# Shaping a minibinder against MreD, one side chain at a time

A surface rich in aromatic rings poses a problem of fit: a binder must cover those rings closely without crowding them, while also accommodating the charged and polar groups nearby. This was the problem at a largely helical site on the rod shape-determining protein MreD from Candidatus Micrarchaeota.

The target sequence, possibly one domain of the protein: MSGFKNSVKYILALLFCVFFRILPRPPNIEPVMSASMPFAKEFGGYAGFAFAAFSMITLDFVSGRVGYWTIYTALAYGVVGYMAGAWLSRKKEAKGMDYAKFAFFATIFYDAVTAAAFGMQFGQSLQVTLIGQIPFTLYHLLGNLTLAYFVSPLIRKWIVTNPKLELDVSLR

The starting minibinder, 71 residues long: MTEEEARKILELFGPSEDTEFDYEPDGDNLKVTELNPPDEEDRKTYDFAPDGTIIASRKKNGKLISFQKEI

Modelled complex:
Amino acid sequence: MSGFKNSVKYILALLFCVFFRILPRPPNIEPVMSASMPFAKEFGGYAGFAFAAFSMITLDFVSGRVGYWTIYTALAYGVVGYMAGAWLSRKKEAKGMDYAKFAFFATIFYDAVTAAAFGMQFGQSLQVTLIGQIPFTLYHLLGNLTLAYFVSPLIRKWIVTNPKLELDVSLR
Amino acid sequence: MTEEEARKILELFGPSEDTEFDYEPDGDNLKVTELNPPDEEDRKTYDFAPDGTIIASRKKNGKLISFQKEI
Repeated sequence: MSGFKNSVKYILALLFCVFFRILPRPPNIEPVMSASMPFAKEFGGYAGFAFAAFSMITLDFVSGRVGYWTIYTALAYGVVGYMAGAWLSRKKEAKGMDYAKFAFFATIFYDAVTAAAFGMQFGQSLQVTLIGQIPFTLYHLLGNLTLAYFVSPLIRKWIVTNPKLELDVSLR
Repeated sequence: MTEEEARKILELFGPSEDTEFDYEPDGDNLKVTELNPPDEEDRKTYDFAPDGTIIASRKKNGKLISFQKEI
């Protein structure tokens, strides 16, 4: 699947997500999905899962905001990363629109699942939970669609499929 | 974050009409506490960070349950 030889690729994409997190940014706009989709497409669903889940955990640690939600959001985005592999493998080559189409449905799925978990634990009715989520999801869609269309192809080209980032790993 | 900004976001959590909130600055964060919970043993609090992150908590029967929500 991905090998140890591709480790620099994951590290660079993760650093991009960390850099994005610490800079001023619009609400609920983040690149984890747009970065994970090229890994899922090129290296398979398990790579997409692993990158998305590990990125969410890392970002919570960097932000100093680890909690019970960290496990839940990491698993939810991990599942999205896995599904990206299944969806995008139907195409020989994924382009910006292919990434954006997946991101549209995946963002709605992720937000619905995480909002439901929040509402259940916080004691909200389902109706309050879903209606209250709408503004958060609109921002999330704006970010994910934009990043999927413009940034995912660049991450694929410059990082995921870049042979200059492959380690010469004649390990023992 | 201002009290006005926090008040608008709190509407999304569906508080009752009678709910009153105490707003207390805490460094760069704004801490919001429900003053008149329907059950004194089930009080909600919100910690608004300047980057738009909200840690929403409820203390029910002595147990604190927290969840992060990002704007």

Nothing was measured in a laboratory: every structure and every effect described here was a computed prediction. Each mutant carried one change and was compared with the current lead, initially the starting design.

## 1. Alanine 56 to tyrosine

Changing alanine 56 to tyrosine was predicted to be very harmful. The alanine, on the binder's fourth strand, had rested against the target's Phe118 and Phe122, and the mutant had no reliable binding mode. A space suited to a methyl group probably could not hold a ring.

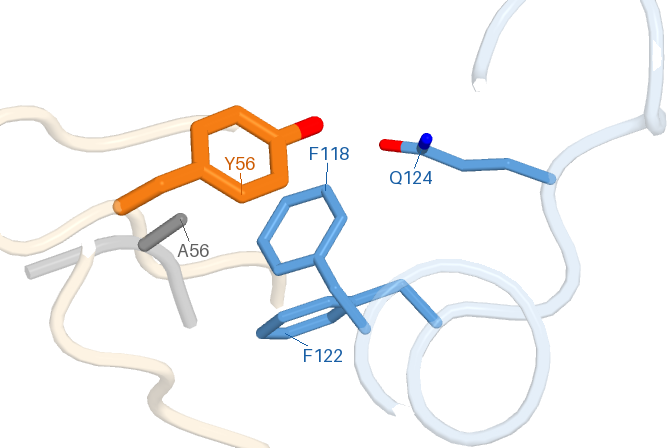
Alanine 56 to tyrosine beside Phe118, Phe122 and Gln124, with the old side chain gray, the new one orange and the target's residues blue. Throughout, dashed lines are the polar contacts of just the one model drawn; the text follows the consensus of the predictions, so the two can differ.

## 2. Phenylalanine 67 to tryptophan

On the fifth strand, phenylalanine 67 to tryptophan was predicted to be very helpful. The phenylalanine had touched only the target's Phe118, whereas the tryptophan also reached its Tyr68, Trp69, Tyr72, Ala117 and Gln121. The broader ring system seemed to fill an aromatic pocket. Binder Phe13 and Glu70 also gained contact with target Phe136, and this mutant became the current lead.

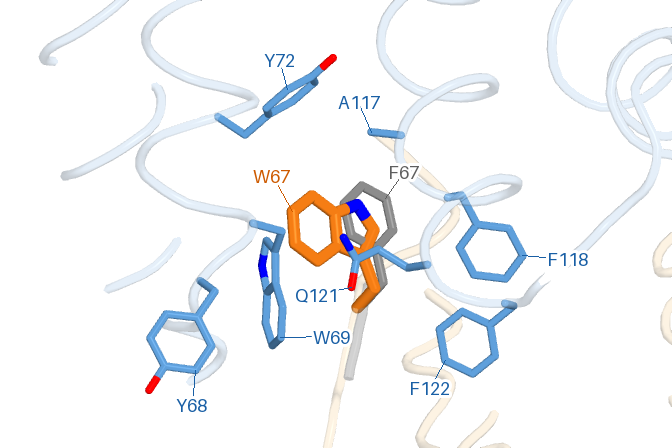
Phenylalanine 67 to tryptophan among the target's Tyr68, Trp69, Tyr72, Ala117, Phe118, Gln121 and Phe122.

## 3. Glutamine 68 to methionine

A harmful effect was predicted for glutamine 68 to methionine, next along that strand. The methionine kept the glutamine's contact with target Trp69 and added target Arg65. However, binder Ile55 left Arg65, Lys44 left target Phe122, and Asp51 lost its salt bridge to target Arg25. The new contact apparently came at the expense of others. The lead was unchanged.

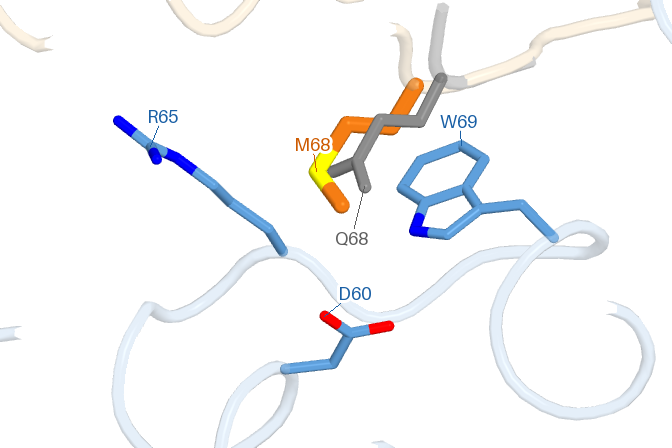
Glutamine 68 to methionine near the target's Asp60, Arg65 and Trp69.

## 4. Arginine 58 to histidine

Arginine 58 to histidine was predicted to be severely harmful. From the fourth strand, the arginine had lain against target Phe122 and hydrogen-bonded to the backbone of target Gln121. With histidine, the binder could not be placed with confidence, perhaps because the shorter side chain could not do both jobs.

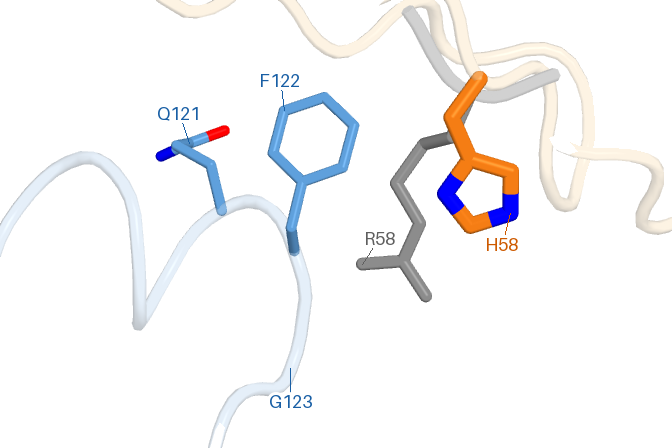
Arginine 58 to histidine, laid onto the earlier design's pose, with the target's Gln121, Phe122 and Gly123.

## 5. Aspartate 51 to proline

For aspartate 51 to proline, the prediction was very harmful. In the current lead, this loop residue formed salt bridges with the target's Arg25 and Arg65. The mutant lacked a dependable pose, plausibly because proline removed the negative charge and may also have constrained the loop.

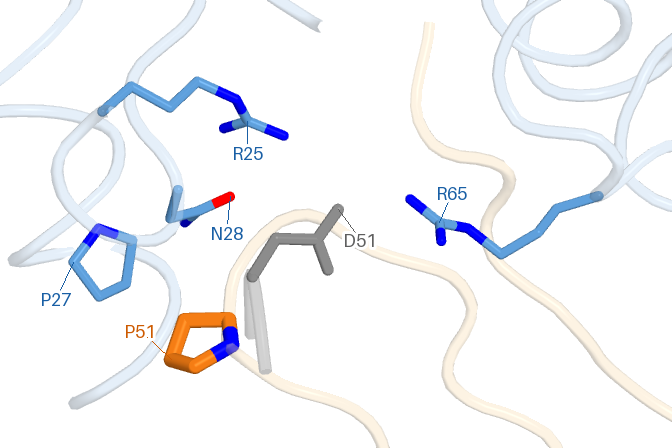
Aspartate 51 to proline, superimposed on the earlier design's pose, with the target's Arg25, Pro27, Asn28 and Arg65.

## 6. Serine 57 to isoleucine

Replacing serine 57 with isoleucine was predicted to be highly harmful, and left the binding arrangement uncertain. The serine had only grazed target Phe122, so lost contacts explained little. A bulky, branched residue may have disturbed the fourth strand between two contacting neighbours, Ala56 and Arg58.

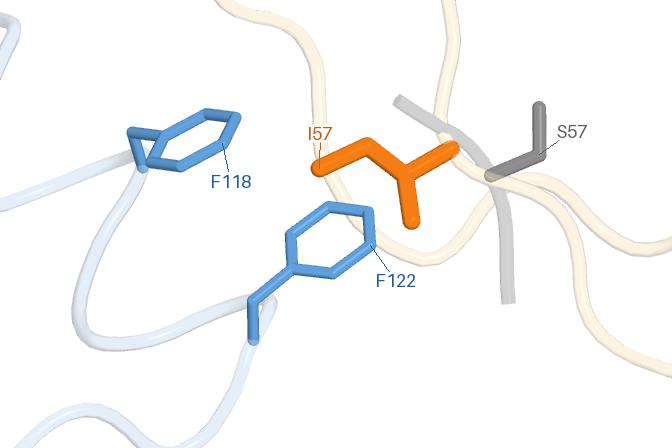
Serine 57 to isoleucine, laid onto the earlier design's pose, near the target's Phe118 and Phe122.

## 7. Glycine 14 to histidine

Glycine 14 to histidine, in the loop after the binder's first helix, was predicted to be harmful. The glycine had brushed target Val128, and the histidine found no lasting partner. Glycine permits backbone angles that other residues resist, which this loop may have needed.

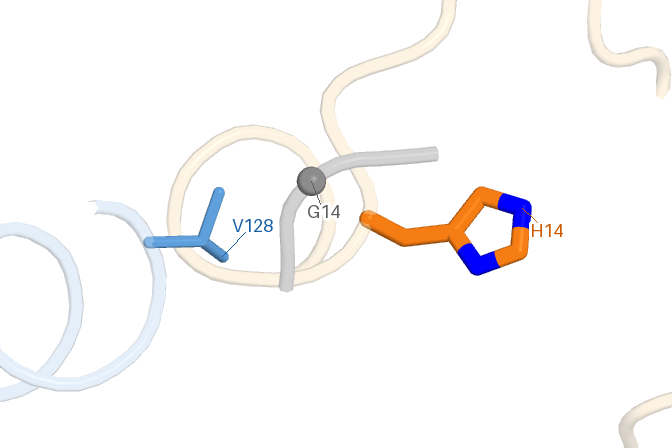
Glycine 14 to histidine near the target's Val128.

## 8. Leucine 12 to lysine

In the first helix, leucine 12 to lysine was predicted to be very harmful. The leucine had covered the target's Gly132, Pro135 and Phe136, and no trustworthy complex emerged with lysine. This nonpolar patch offered nothing to offset a positive charge, the likely cause.

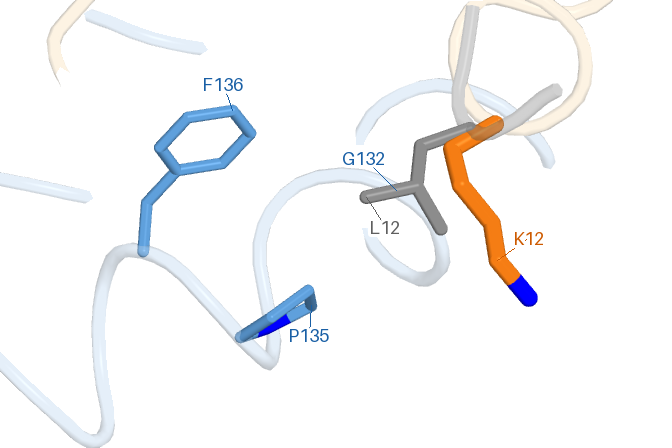
Leucine 12 to lysine beside the target's Gly132, Pro135 and Phe136.

## 9. Aspartate 51 to arginine

The change of aspartate 51 to arginine was predicted to be strongly harmful. It put a positive charge where an acid had paired with the target's Arg25 and Arg65, and the pose became unreliable. Together with the proline mutant, this suggested that the negative charge itself mattered.

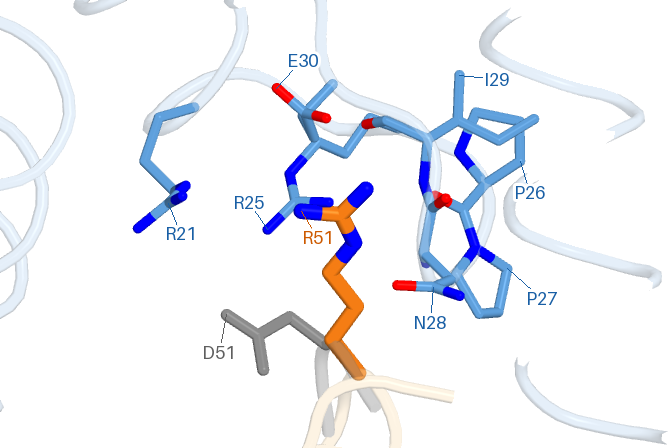
Aspartate 51 to arginine, laid onto the earlier design's pose, with the target's Arg21 and Arg25 through Glu30.

## 10. Isoleucine 55 to glutamate

Isoleucine 55 to glutamate was predicted to be harmful. The isoleucine, on the fourth strand, had lain against the target's Arg65 and Trp69. The glutamate kept only Trp69 and formed no salt bridge with the arginine. Other contacts shifted, with binder Asp51 losing target Arg25. Despite the nearby charge, this spot seemed to prefer hydrocarbon.

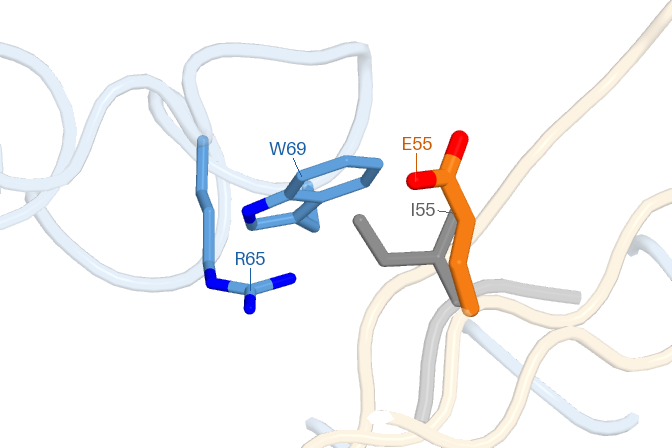
Isoleucine 55 to glutamate beside the target's Arg65 and Trp69.

## 11. Lysine 69 to tryptophan

A very harmful result was predicted for lysine 69 to tryptophan, on the fifth strand. The lysine had touched the target's Phe118 and Phe136 and hydrogen-bonded to its Gln133. The tryptophan touched all three, plus Ala115, but made no such hydrogen bond. Amid other gains and losses, binder Phe13 left Phe136 and Asp51 left target Arg25. A slender chain with a polar tip apparently fitted better than a rigid ring.

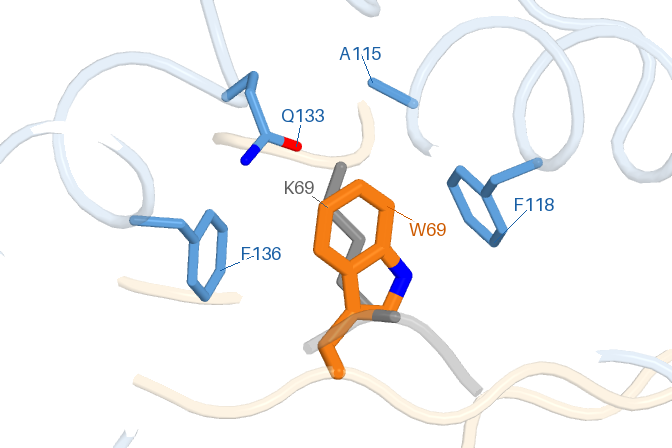
Lysine 69 to tryptophan among the target's Ala115, Phe118, Gln133 and Phe136.

## 12. Glutamine 68 to tryptophan

Glutamine 68 to tryptophan was predicted to be severely harmful. The binder shifted, and the new ring merely skimmed target Phe136 instead of resting on target Trp69 as the glutamine had. Binder Phe13, Asp51 and Thr53 lost their contacts with the target's Phe118, Arg25 and Arg65, respectively. As with methionine, a more hydrophobic residue here seemed to unsettle the surrounding interface.

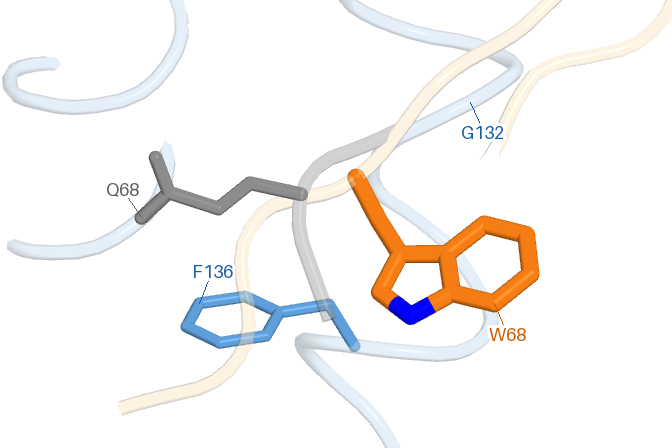
Glutamine 68 to tryptophan near the target's Gly132 and Phe136, with the old binder laid onto the new pose.

## 13. Proline 15 to tyrosine

Proline 15 to tyrosine was predicted to be helpful, although neither residue at this loop position consistently touched the target. Elsewhere, binder Trp67 gained target Phe122 and Ile71 gained target Phe136, which Ile54 left. Binder Glu70 traded contacts with the target's Asn28 and Phe136 for a hydrogen bond to its Tyr110. The benefit was presumably indirect, perhaps through a change in the loop's shape. This mutant became the current lead, retaining Trp67.

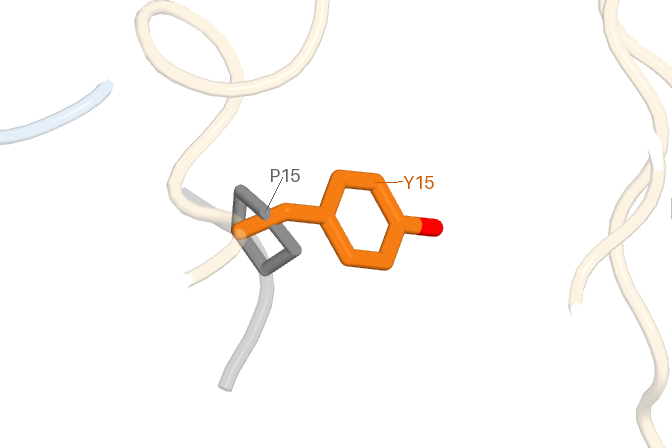
Proline 15 to tyrosine, with no target residue close enough to be drawn.

## 14. Isoleucine 71 to leucine

At the binder's C terminus, isoleucine 71 to leucine was predicted to be harmful. Both residues touched target Phe136 and hydrogen-bonded through their backbone to target Asn28. Binder Glu70, however, lost its bond to target Tyr110, so the different branching may have nudged this neighbour out of place. Isoleucine stayed.

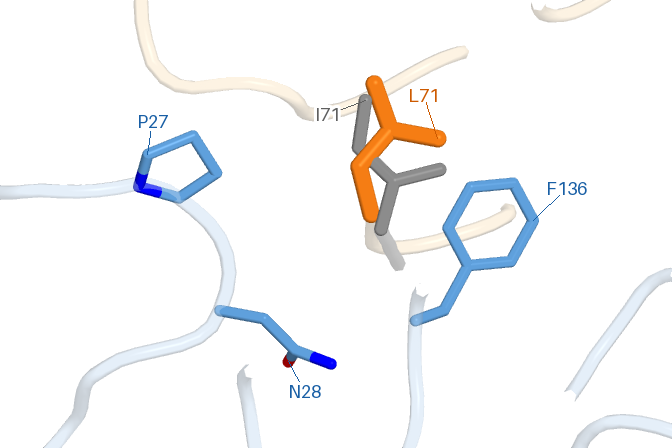
Isoleucine 71 to leucine beside the target's Pro27, Asn28 and Phe136.

## 15. Glycine 14 to phenylalanine

Exchanging glycine 14 for phenylalanine was predicted to be very harmful. Where the glycine had scarcely met target Val128, the ring reached target Phe118. But binder Leu12 lost the target's Gly132 and Phe136, and Trp67 lost its Tyr68, while Arg58 gained a hydrogen bond to the backbone of its Phe122. Like histidine, phenylalanine may have distorted a loop that depended on glycine.

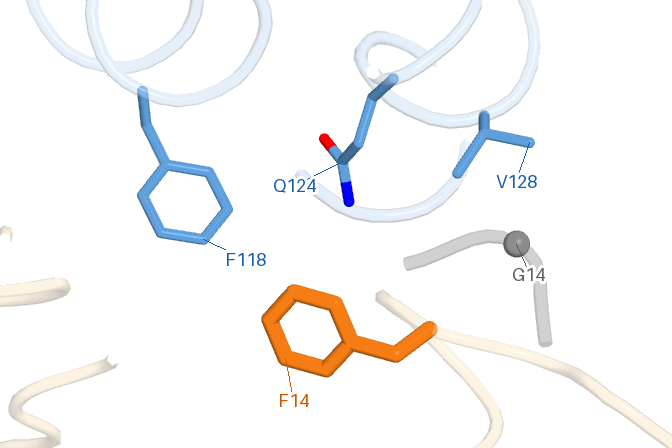
Glycine 14 to phenylalanine near the target's Phe118, Gln124 and Val128.

## 16. Alanine 56 to leucine

For alanine 56 to leucine, a strongly harmful effect was predicted. The leucine touched the same target rings, Phe118 and Phe122, yet binder Leu12, Ile55 and Glu70 parted from the target's Phe136, Arg65 and Tyr110, respectively. Binder Gln68 picked up Arg65. Taken with the tyrosine mutant, this suggested that extra bulk here kept the surfaces from meeting closely.

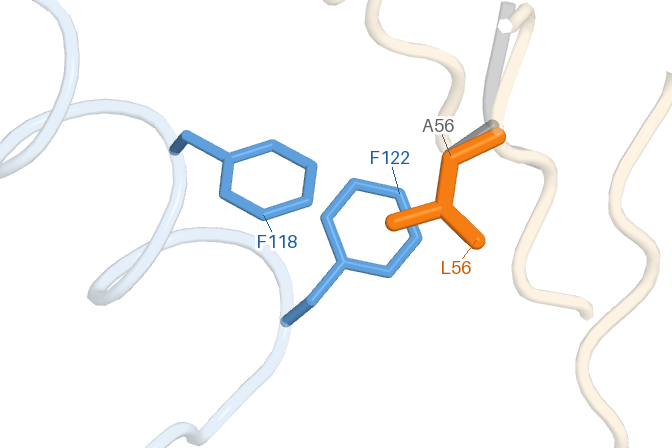
Alanine 56 to leucine against the target's Phe118 and Phe122.

## 17. Tryptophan 67 to phenylalanine

Returning tryptophan 67 to phenylalanine was predicted to be harmful. This time the phenylalanine kept most of the pocket contacts, but it missed target Tyr72, and binder Glu70 lost its hydrogen bond to target Tyr110. The comparison again favored the larger ring, probably for its reach, and tryptophan was kept.

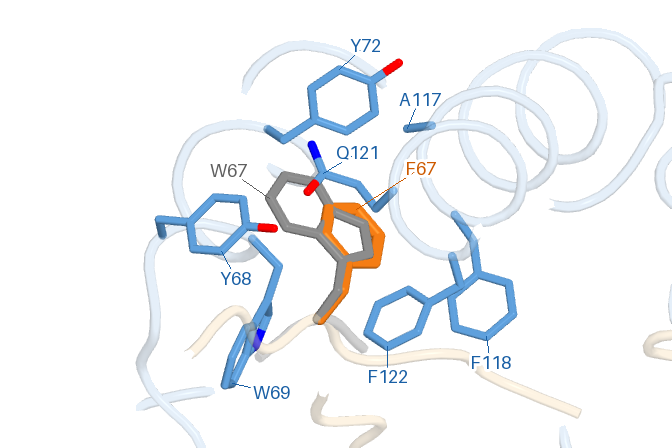
Tryptophan 67 to phenylalanine among the target's Tyr68, Trp69, Tyr72, Ala117, Phe118, Gln121 and Phe122.

## 18. Leucine 12 to isoleucine

Leucine 12 to isoleucine was predicted to be harmless, with no clear gain or loss. The isoleucine still covered the target's Gly132 and Phe136, though not Pro135. Set against the lysine mutant, this suggested that nonpolar character mattered more than exact shape. The current lead kept its leucine.

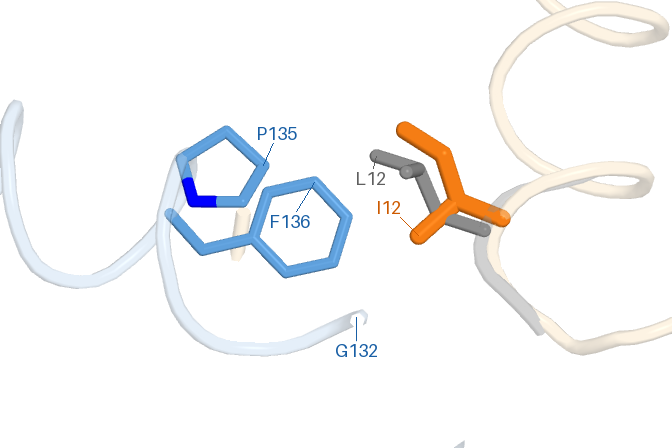
Leucine 12 to isoleucine beside the target's Gly132, Pro135 and Phe136.

## The resulting design

The best design was mutant 13, which combined phenylalanine 67 to tryptophan with proline 15 to tyrosine. It was predicted to be far better than the start, and its interface was modelled with confidence.

Its sequence: MTEEEARKILELFGYSEDTEFDYEPDGDNLKVTELNPPDEEDRKTYDFAPDGTIIASRKKNGKLISWQKEI

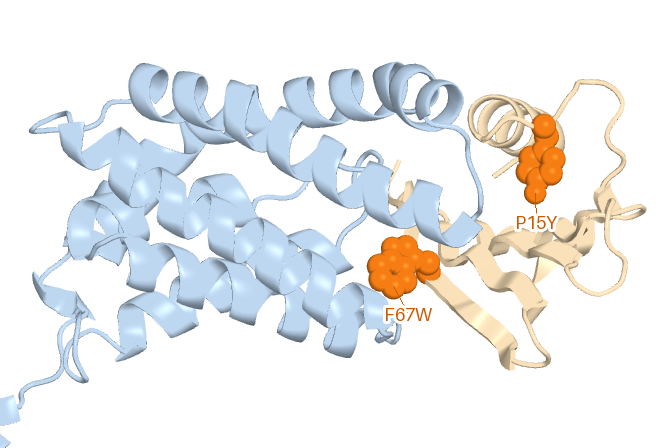
The whole final complex, with the target pale blue, the binder pale orange and the side chains that differ from the start as orange spheres.

## What this target wants

The predictions favored a large aromatic residue at binder position 67, with tryptophan spanning the target's Tyr68, Trp69, Tyr72, Phe118 and Phe122. They favored a small residue at binder position 56, against Phe118 and Phe122, an aliphatic one at 12, over the target's Phe136, and isoleucine at 55 and 71.

Around this packing, they favored specific polar partners: an acid at binder position 51 for the target's Arg25 and Arg65, arginine at 58 for its Gln121 backbone, lysine at 69 for its Gln133, and glutamine at 68 against its Trp69. The bond from binder Glu70 to target Tyr110 accompanied the best design, although that residue was never varied. In the loop after the first helix, glycine at 14 and tyrosine at 15 fared best.

The changes to avoid, on these predictions, were added bulk at binder positions 14, 56 and 57, a charge at 12 or 55, and loss of the acid at 51. Even on this aromatic surface, an extra ring was usually unfavorable, especially where it replaced a small residue or a hydrogen bond.